The target is a *Streptomyces* protein annotated as containing an ATP-dependent DNA ligase family domain, and the sequence used here may be just one domain of it. The binder, a nanobody, meets it at a site built from strands, neighbouring loops and part of a helix.

Target sequence: MSHETPRSLEKDGFRAQLARYADGRVQLRSRKGTDMTPSFPGIRDAALGHLPDDTTFLDGELVVWEAGRLAFERLQQRLARRGASATAGAQTWPAHLVTGVRAGS

Starting nanobody: QVQLVESGGGLVQPGGRLRLSCAASGFPVFLNFMQWYRQSPGTERELVAAILGLGGNTDYGDSVKGRFTISRDNAKTTVYLEMNSLKPEDTATYYCSAYVRSRNYWGRGTQVTVSS

The two are predicted to dock like this:
């Protein structure tokens, strides 16, 4: 009996676009154009700290890594949070943008 | 195309050290999750270490915390696993893995054998 159940149909994350502008603004948008930036202060901070300070656009997948796996259920919980709740969620379940395209730098 | 090539495995005595390398191409290493897994015959593959995306946060399997260190060199597009205080239980094939465009990619593996 196989113990492996790889499912290409299971969701690991949300498609997202990150924009980092030369003036320091950061915007994280869903595939449908929804601004998700308020829910993901950790992504904003990582972009400001690690991307060049010229204009950069990244297409990728928004995910949460927990204990050796991508945890979509935690990611869904993060989307519902705003303000202080978003900050608390960022501490407990940090989210990451994982890109599949070549970097523009 | 995504390509991952591991090197640095070998035979080492208990308490010894090894450094594994994973040369990566076809994607931006510092923007993706890079991982080391290991597997012994008859067991399931287990996570050893991960270095996570843009921020470079790290995560480790419980059995290797404090002994192994994952790092990356974005200029050389290489991920490393420094293995210290090696034990016979660390004997396994070690695989480099990357999560790119919603898919996991794997190298061919490199054998680490810890034996007297």
């Amino acid at each position: 009996m196989s113990h492996e159940t790889p499912r290409s149909l299971e969701k690991d994350g949300f498609r997202a676009q990150l924009a980092r502008y030369a003036d320091g603004r950061v915007q994280l948008r869903s595939r449908k154009g929804t601004d998700m930036t308020p829910s993901f202060p950790g992504i904003r901070d990582a972009a400001l700290g690690h991307l060049p300070d010229d204009t950069t656009f990244l297409d990728g997948e928004l995910v949460v890594w927990e204990a050796g796996r991508l945890a979509f259920e935690r990611l869904q919980q993060r989307l519902a949070r705003r303000g202080a709740s978003a900050t608390a969620g960022a501490q407990t379940w940090p989210a990451h943008l994982v890109t599949g395209v070549r970097a523009g730098s | 195309q995504v390509q991952l090539v591991e090197s640095g495995g070998g035979l080492v005595q208990p308490g010894g050290r090894l450094r594994l390398s994973c040369a990566a191409s076809g994607f931006p290493v510092f923007l993706n999750f890079m991982q080391w897994y290991r597997q012994s015959p008859g067991t399931e593959r287990e996570l050893v270490a991960a270095i996570l995306g843009l921020g470079g946060n790290t995560d480790y399997g419980d059995s290797v915390k404090g002994r192994f260190t994952i790092s990356r060199d974005n200029a050389k597009t290489t991920v490393y696993l420094e293995m210290n205080s090696l034990k016979p239980e660390d004997t396994a094939t070690y695989y480099c893995s990357a999560y790119v465009r919603s898919r996991n990619y794997w190298g061919r593996g490199t054998q680490v054998t810890v034996s007297s």

Residues are numbered sequentially along each chain, not by an antibody scheme. The site mixes nonpolar target residues, such as Trp65, Leu70 and Val98, with the acidic Asp12 and Glu61. None of these nanobodies has been made or assayed, so every structure and outcome is a prediction. Each mutant is built on the baseline, the best design so far, and replaces it only by scoring above it.

We begin in the nanobody's CDR3 with Ser102 to Asp. The serine hydrogen-bonds to the target's Glu61. This mutant scores below the baseline and has no reliable binding pose. Aspartate probably replaces a hydrogen-bond donor with a charge that the glutamate repels.

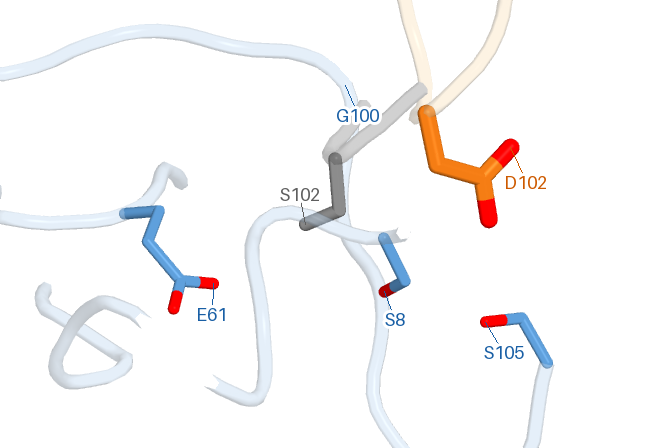
Ser102 to Asp near target Glu61, with the old side chain gray, the new one orange and the target's residues blue. Each close-up shows one of several predicted models, with close polar atoms joined by dashes; a bond that most other predictions lack is treated as absent in the text.

Tyr99 to Thr shortens a CDR3 side chain that hydrogen-bonds to the target's Asp12 and Glu61 and lies against its Leu70 and Val98. The result scores below the baseline, and its placement is uncertain. Threonine has a hydroxyl too, but is likely too short to span both the acidic and nonpolar partners.

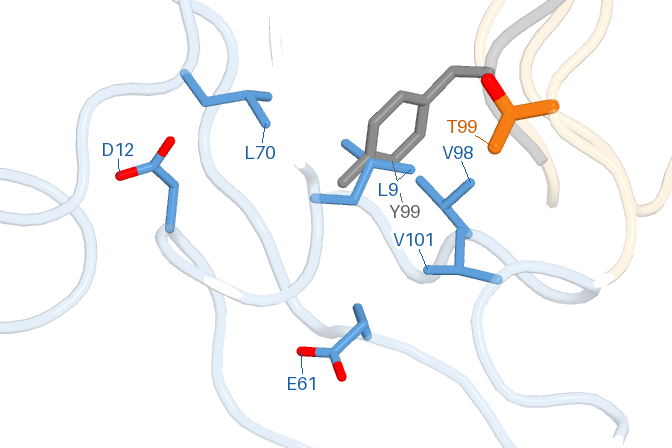
Tyr99 to Thr, with target Asp12, Glu61, Leu70 and Val98.

In CDR2, Leu52 rests against the target's Trp65 and His96. Changing Leu52 to Met gives a mutant that scores below the baseline, with no dependable pose. Both side chains are hydrophobic, so shape may be the issue: methionine is unbranched and more flexible.

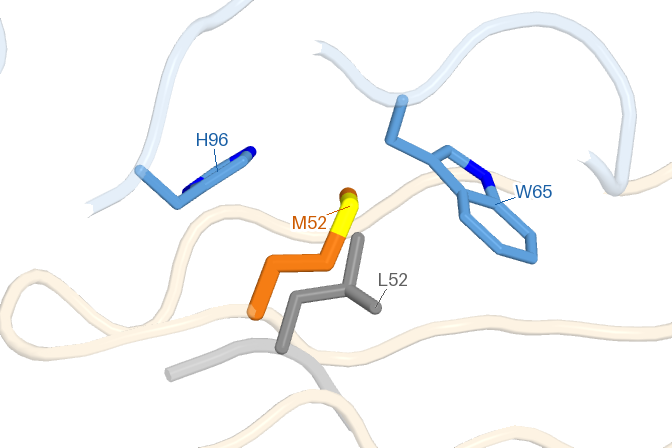
Leu52 to Met beside target Trp65 and His96.

Tyr99 to Gly removes the whole side chain that reaches the target's Asp12, Glu61, Leu70 and Val98. It scores below the baseline, and no convincing complex emerges. As with threonine, losing the ring and its far-reaching hydroxyl is the likely cause.

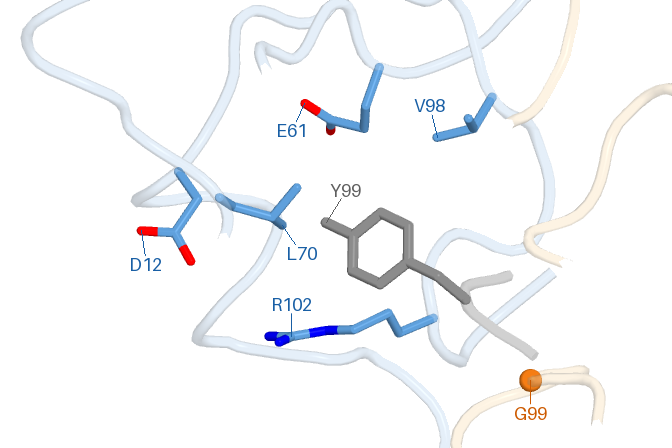
Tyr99 to Gly, with target Asp12, Glu61, Leu70 and Val98.

The next mutant combines Leu31 to Tyr with Ala50 to Asn. Leu31, in CDR1, touches the target's Leu58 and Thr99 and forms a backbone hydrogen bond with the latter, while Ala50, in CDR2, touches target Trp65. The pair scores below the baseline and cannot be placed reliably. Either larger, more polar side chain could disturb a snug contact.

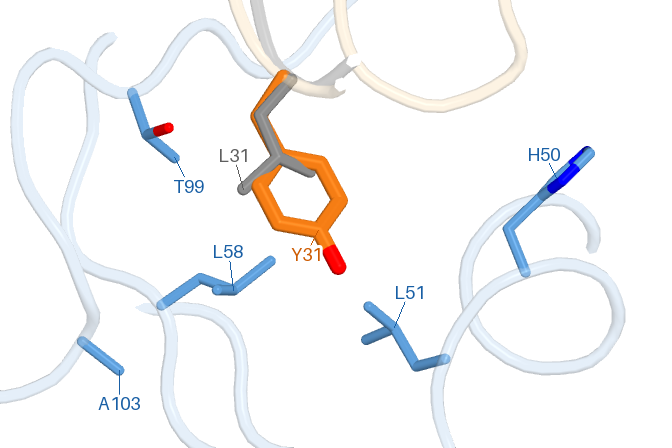
Leu31 to Tyr near target Leu58 and Thr99.

Leu52 to Phe and Leu54 to Gln come together in CDR2. The first leucine meets the target's Trp65 and His96, and the second its Ala46, Ala47, His50 and Leu51. This mutant scores below the baseline, with its pose in doubt. Phenylalanine may crowd its neighbours, or glutamine may suit the largely nonpolar patch poorly.

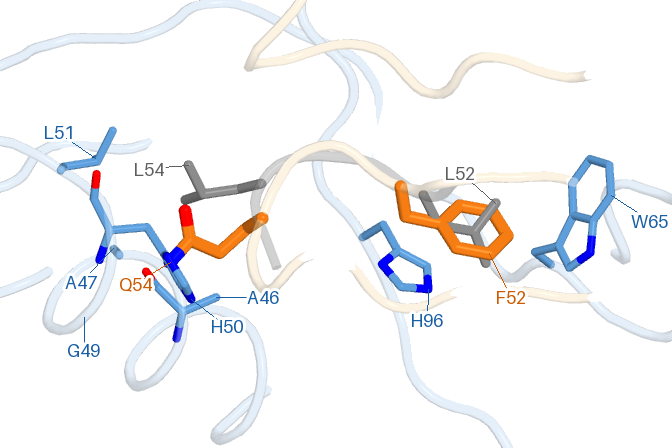
Leu52 to Phe and Leu54 to Gln, laid onto the earlier pose, with target Ala46, Ala47, His50, Leu51, Trp65 and His96.

Asn57 to Ser alters a CDR2 residue that only grazes the target's His96. The mutant scores about level with the baseline, which stays in place. Serine grazes the same histidine. Elsewhere, the nanobody's Tyr99 adds packing against target Asp12, while its Asp59 and Arg101 lose some packing. One small polar residue seems as good as another at this edge.

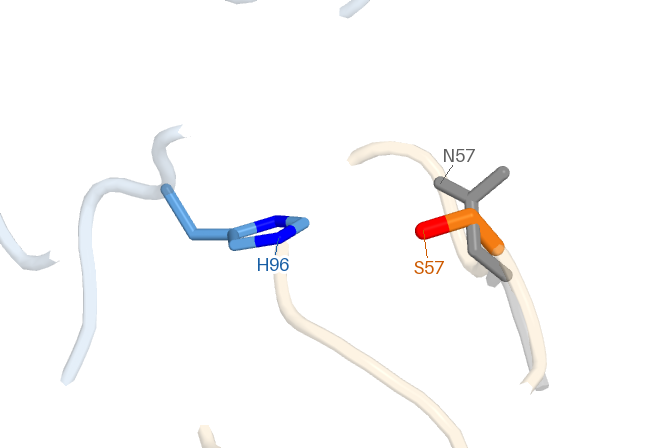
Asn57 to Ser beside target His96.

Gln35 to Trp enlarges a CDR1 residue that leans on the target's Trp65. It scores below the baseline and yields no trustworthy pose. Two tryptophans can stack, but there may be too little room here for another double ring.

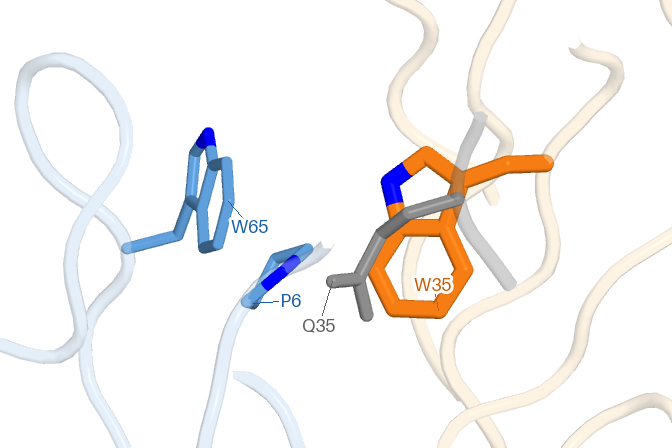
Gln35 to Trp, with target Pro6 and Trp65.

Tyr99 to Arg is paired with Ser102 to Gly, replacing both CDR3 residues that hydrogen-bond to the target's Glu61. The mutant scores below the baseline, with no settled pose. Arginine might complement the acids, but any such benefit apparently fails to cover the loss of the ring and the serine hydroxyl.

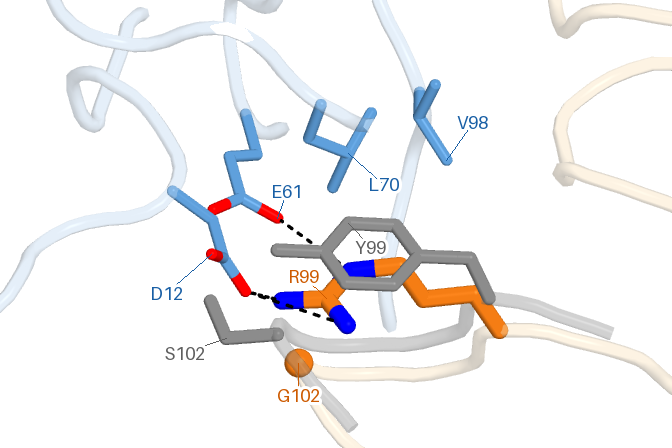
Tyr99 to Arg and Ser102 to Gly, with target Asp12, Glu61, Leu70 and Val98.

Next come Asn32 to His in CDR1 and Gly55 to Asn in CDR2. Asn32 touches the target's Val98 and hydrogen-bonds to the backbone of its Thr99, while Gly55 brushes target His50. Together they score below the baseline, and the complex is poorly defined. Both add bulk, though which one is responsible is unclear.

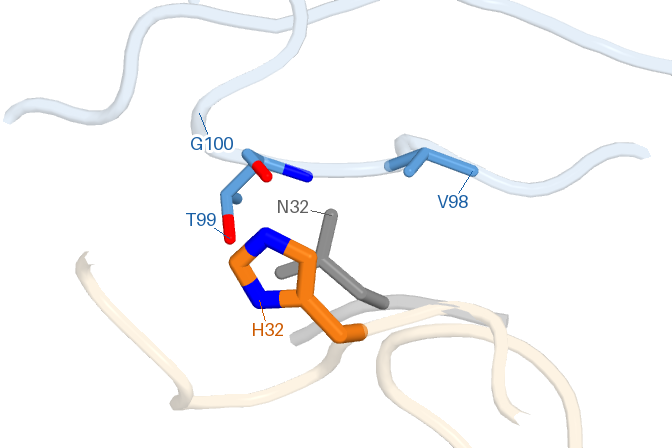
Asn32 to His, with target Val98, Thr99 and Gly100.

Asn32 to Ile, on its own, puts a hydrophobic side chain where the amide met the target's Val98 and Thr99. This mutant scores above the baseline and replaces it. Isoleucine makes no lasting contact, but the pose shifts. The nanobody's Val29 now meets target Thr99, its Phe30 meets target Leu58, and its Leu54 forms a backbone hydrogen bond with target Leu97. Its Leu31 leaves target Leu58, and its Phe33 leaves target Val63 and His96. The gain seems to come from this reseating.

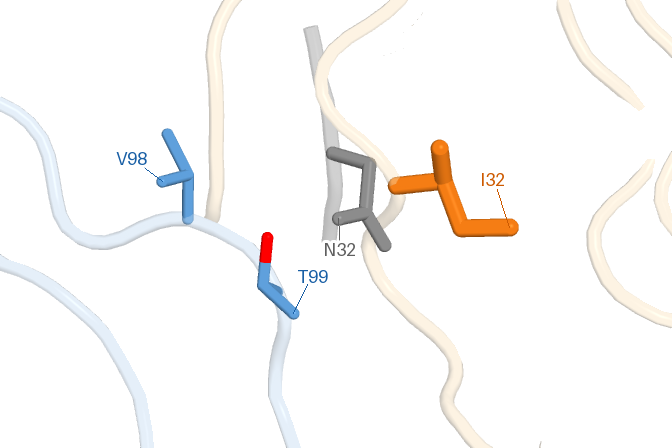
Asn32 to Ile near target Val98 and Thr99.

Phe33 to Leu trims the neighbouring CDR1 residue, which sits against the target's Trp65, Leu70 and Val98. It scores above the baseline, so Leu33 is carried forward with Ile32. Leucine keeps the same partners, while the nanobody's Gln35 gains contact with target Trp65 and its Arg101 with target Thr99. A smaller hydrophobic side chain may let the surfaces settle closer.

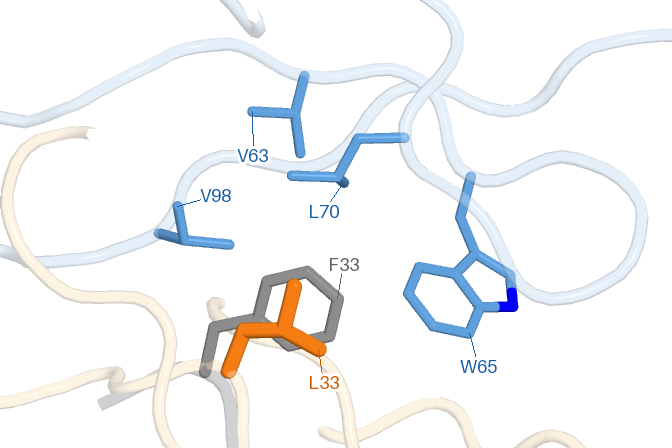
Phe33 to Leu among target Val63, Trp65, Leu70 and Val98.

Leu52 to Ala trims the CDR2 side chain that touches the target's Trp65 and His96. This mutant scores far below the baseline and lacks a credible pose. A lone methyl group probably leaves a gap beside those rings. Together with the methionine result, this suggests that both size and shape matter.

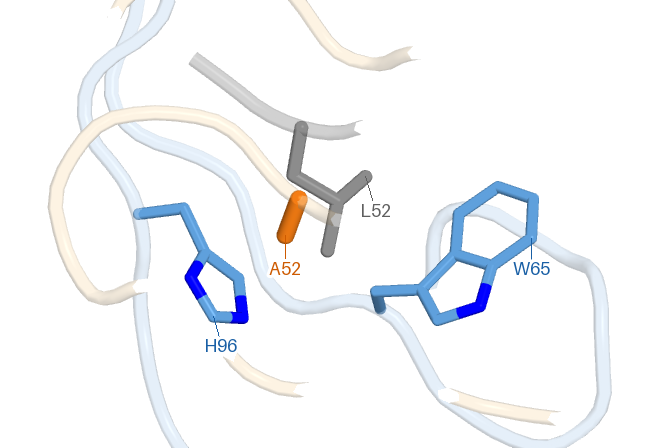
Leu52 to Ala beside target Trp65 and His96.

Leu52 to Trp comes with Tyr99 to Glu. The leucine contacts the target's Trp65 and His96, and the tyrosine its Asp12, Glu61, Leu70 and Val98, with a backbone hydrogen bond to target Thr99. The combination scores far below the baseline, with no clear docking position. Tryptophan may be too large, and glutamate brings negative charge toward acids; either could suffice.

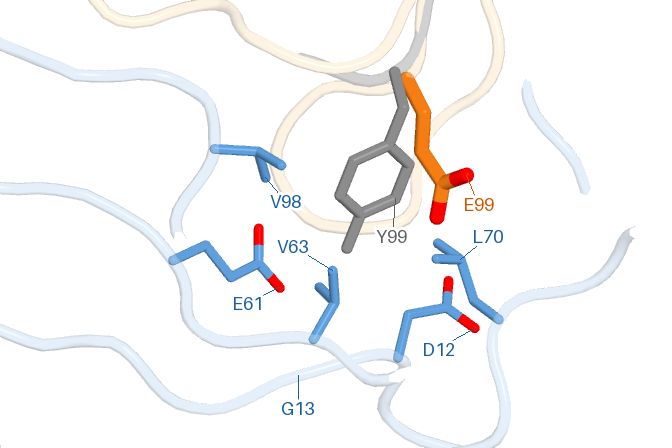
Tyr99 to Glu, laid onto the earlier pose, with target Asp12, Glu61, Leu70 and Val98.

Now take Ile32 to Arg with Asp59 to Ser. Ile32 hardly reaches the target's Thr99, whereas Asp59, in CDR2, both hydrogen-bonds to and presses against target Trp65. The mutant scores far below the baseline. Arginine touches target Gly100 and bonds to its backbone, while serine keeps the hydrogen bond to Trp65 but loses the packing. The pose shifts: the nanobody's Gly56 gains a backbone hydrogen bond to target His96, but its Phe30, Asn57 and Tyr99 each give up a contact. New hydrogen bonds apparently do not make up for the altered fit.

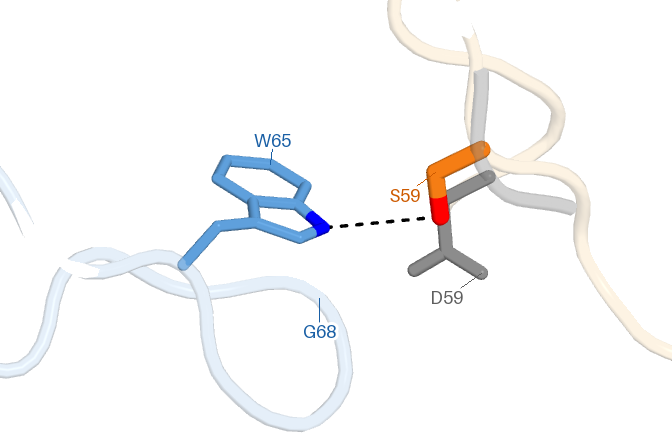
Asp59 to Ser, with target Trp65 and Gly68.

Asn104 to Lys adds a positive charge in CDR3, where asparagine skims the target's His3, Glu4 and Thr5. It scores below the baseline. Lysine finds no stable partner, and the nanobody's Phe30 and Arg101 lose touch with target Leu58 and Thr99, respectively. The local contacts do not explain those losses.

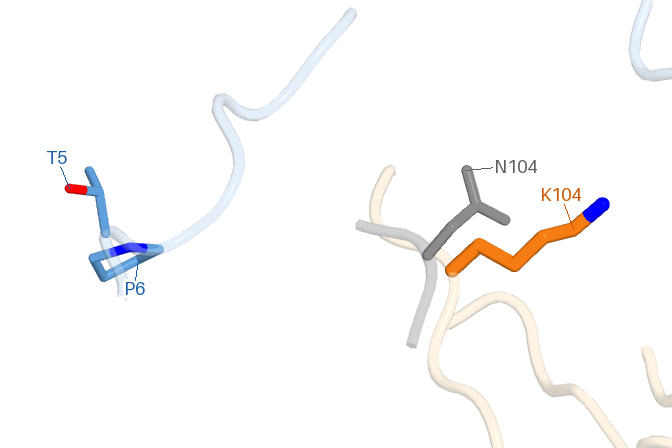
Asn104 to Lys near target Thr5 and Pro6.

Leu33 to Ile and Tyr99 to Phe are both conservative changes. Each old residue touches the target's Leu70 and Val98; the leucine also meets its Trp65, and the tyrosine hydrogen-bonds to its Glu61. This mutant scores far below the baseline and has no secure pose. The missing hydroxyl is a plausible cause, but so is isoleucine's branching close to the backbone.

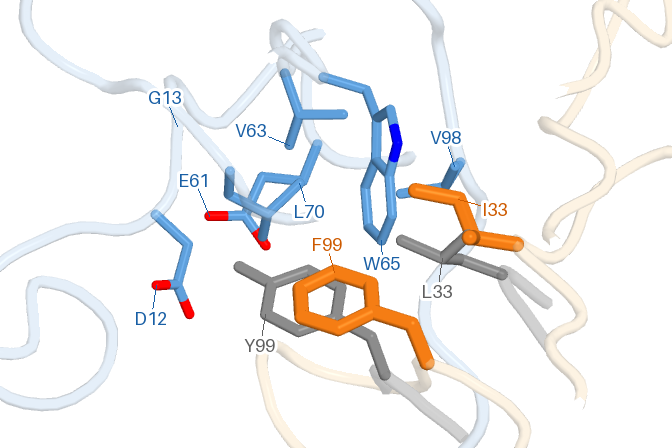
Leu33 to Ile and Tyr99 to Phe, with target Asp12, Glu61, Trp65, Leu70 and Val98.

Asp59 to Gly and Ser102 to Val replace the nanobody's hydrogen-bond partners for the target's Trp65 and Glu61, respectively. The pair scores far below the baseline, and its position on the target is unresolved. Neither replacement offers a side-chain hydrogen bond, which probably matters, though their effects cannot be separated.

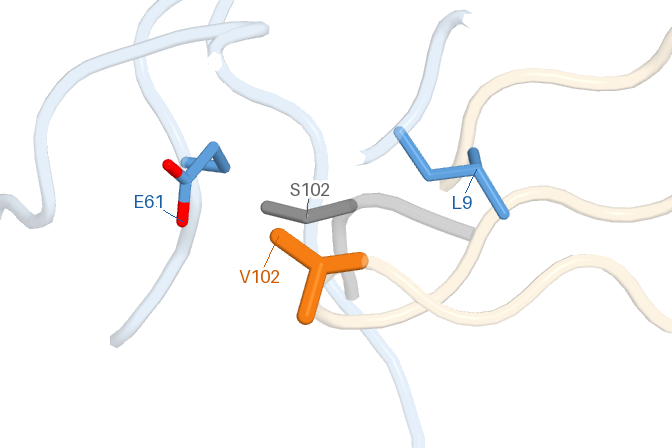
Ser102 to Val, with target Leu9 and Glu61.

Ile32 to Asn restores the original CDR1 residue, alongside Gly55 to Ala in CDR2. The isoleucine only brushes the target's Thr99, and the glycine its His50. This mutant scores above the baseline and takes its place. Asn32 now rests against Thr99 and Ala55 against His50, and the nanobody's Leu52 gains contact with target Val98. Its Leu33 loses that valine, and its Leu31 and Leu54 lose their backbone hydrogen bonds. Firmer contact at two loose spots may explain the gain, but neither change can be credited alone.

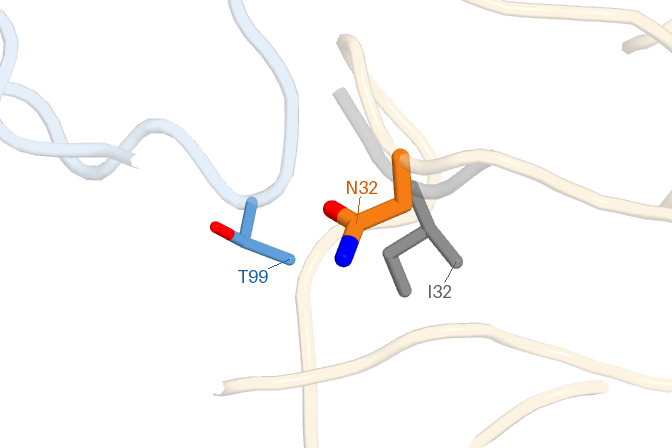
Ile32 to Asn beside target Thr99.

That mutant is the best design overall. It scores far above the starting nanobody and has a confidently predicted interface, yet differs only by Phe33 to Leu and Gly55 to Ala.

Final nanobody: QVQLVESGGGLVQPGGRLRLSCAASGFPVFLNLMQWYRQSPGTERELVAAILGLAGNTDYGDSVKGRFTISRDNAKTTVYLEMNSLKPEDTATYYCSAYVRSRNYWGRGTQVTVSS

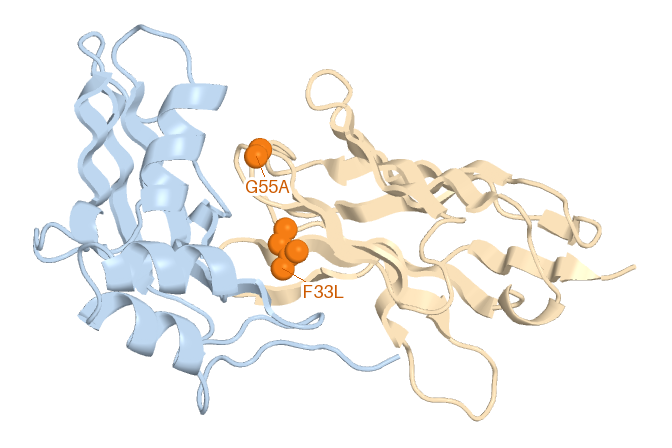
The whole final complex, with the target pale blue, the nanobody pale orange and the side chains that differ from the start as orange spheres.

For this target, the predictions favor a close fit around its Trp65, supplied by the nanobody's Leu33, Gln35, Leu47, Ala50 and Leu52, with Asp59 adding a hydrogen bond. Leucine is preferred to phenylalanine at nanobody position 33 and to methionine or alanine at 52. The target's acidic patch is best met by Tyr99 and Ser102, which donate hydrogen bonds while the tyrosine ring covers target Leu70 and Val98.

Toward the edges, the favored nanobody sets Leu54 against the target's Ala46, Ala47 and Leu51, and a small Ala55 against its His50. Nanobody position 57 accepts asparagine or serine, and the choice between asparagine and isoleucine at 32 may depend on the other changes present. The predictions argue against negative charge facing the target's Glu61, shortening the nanobody's Tyr99 or Leu52, lysine at its position 104, and bulky rings crowding the target's Trp65.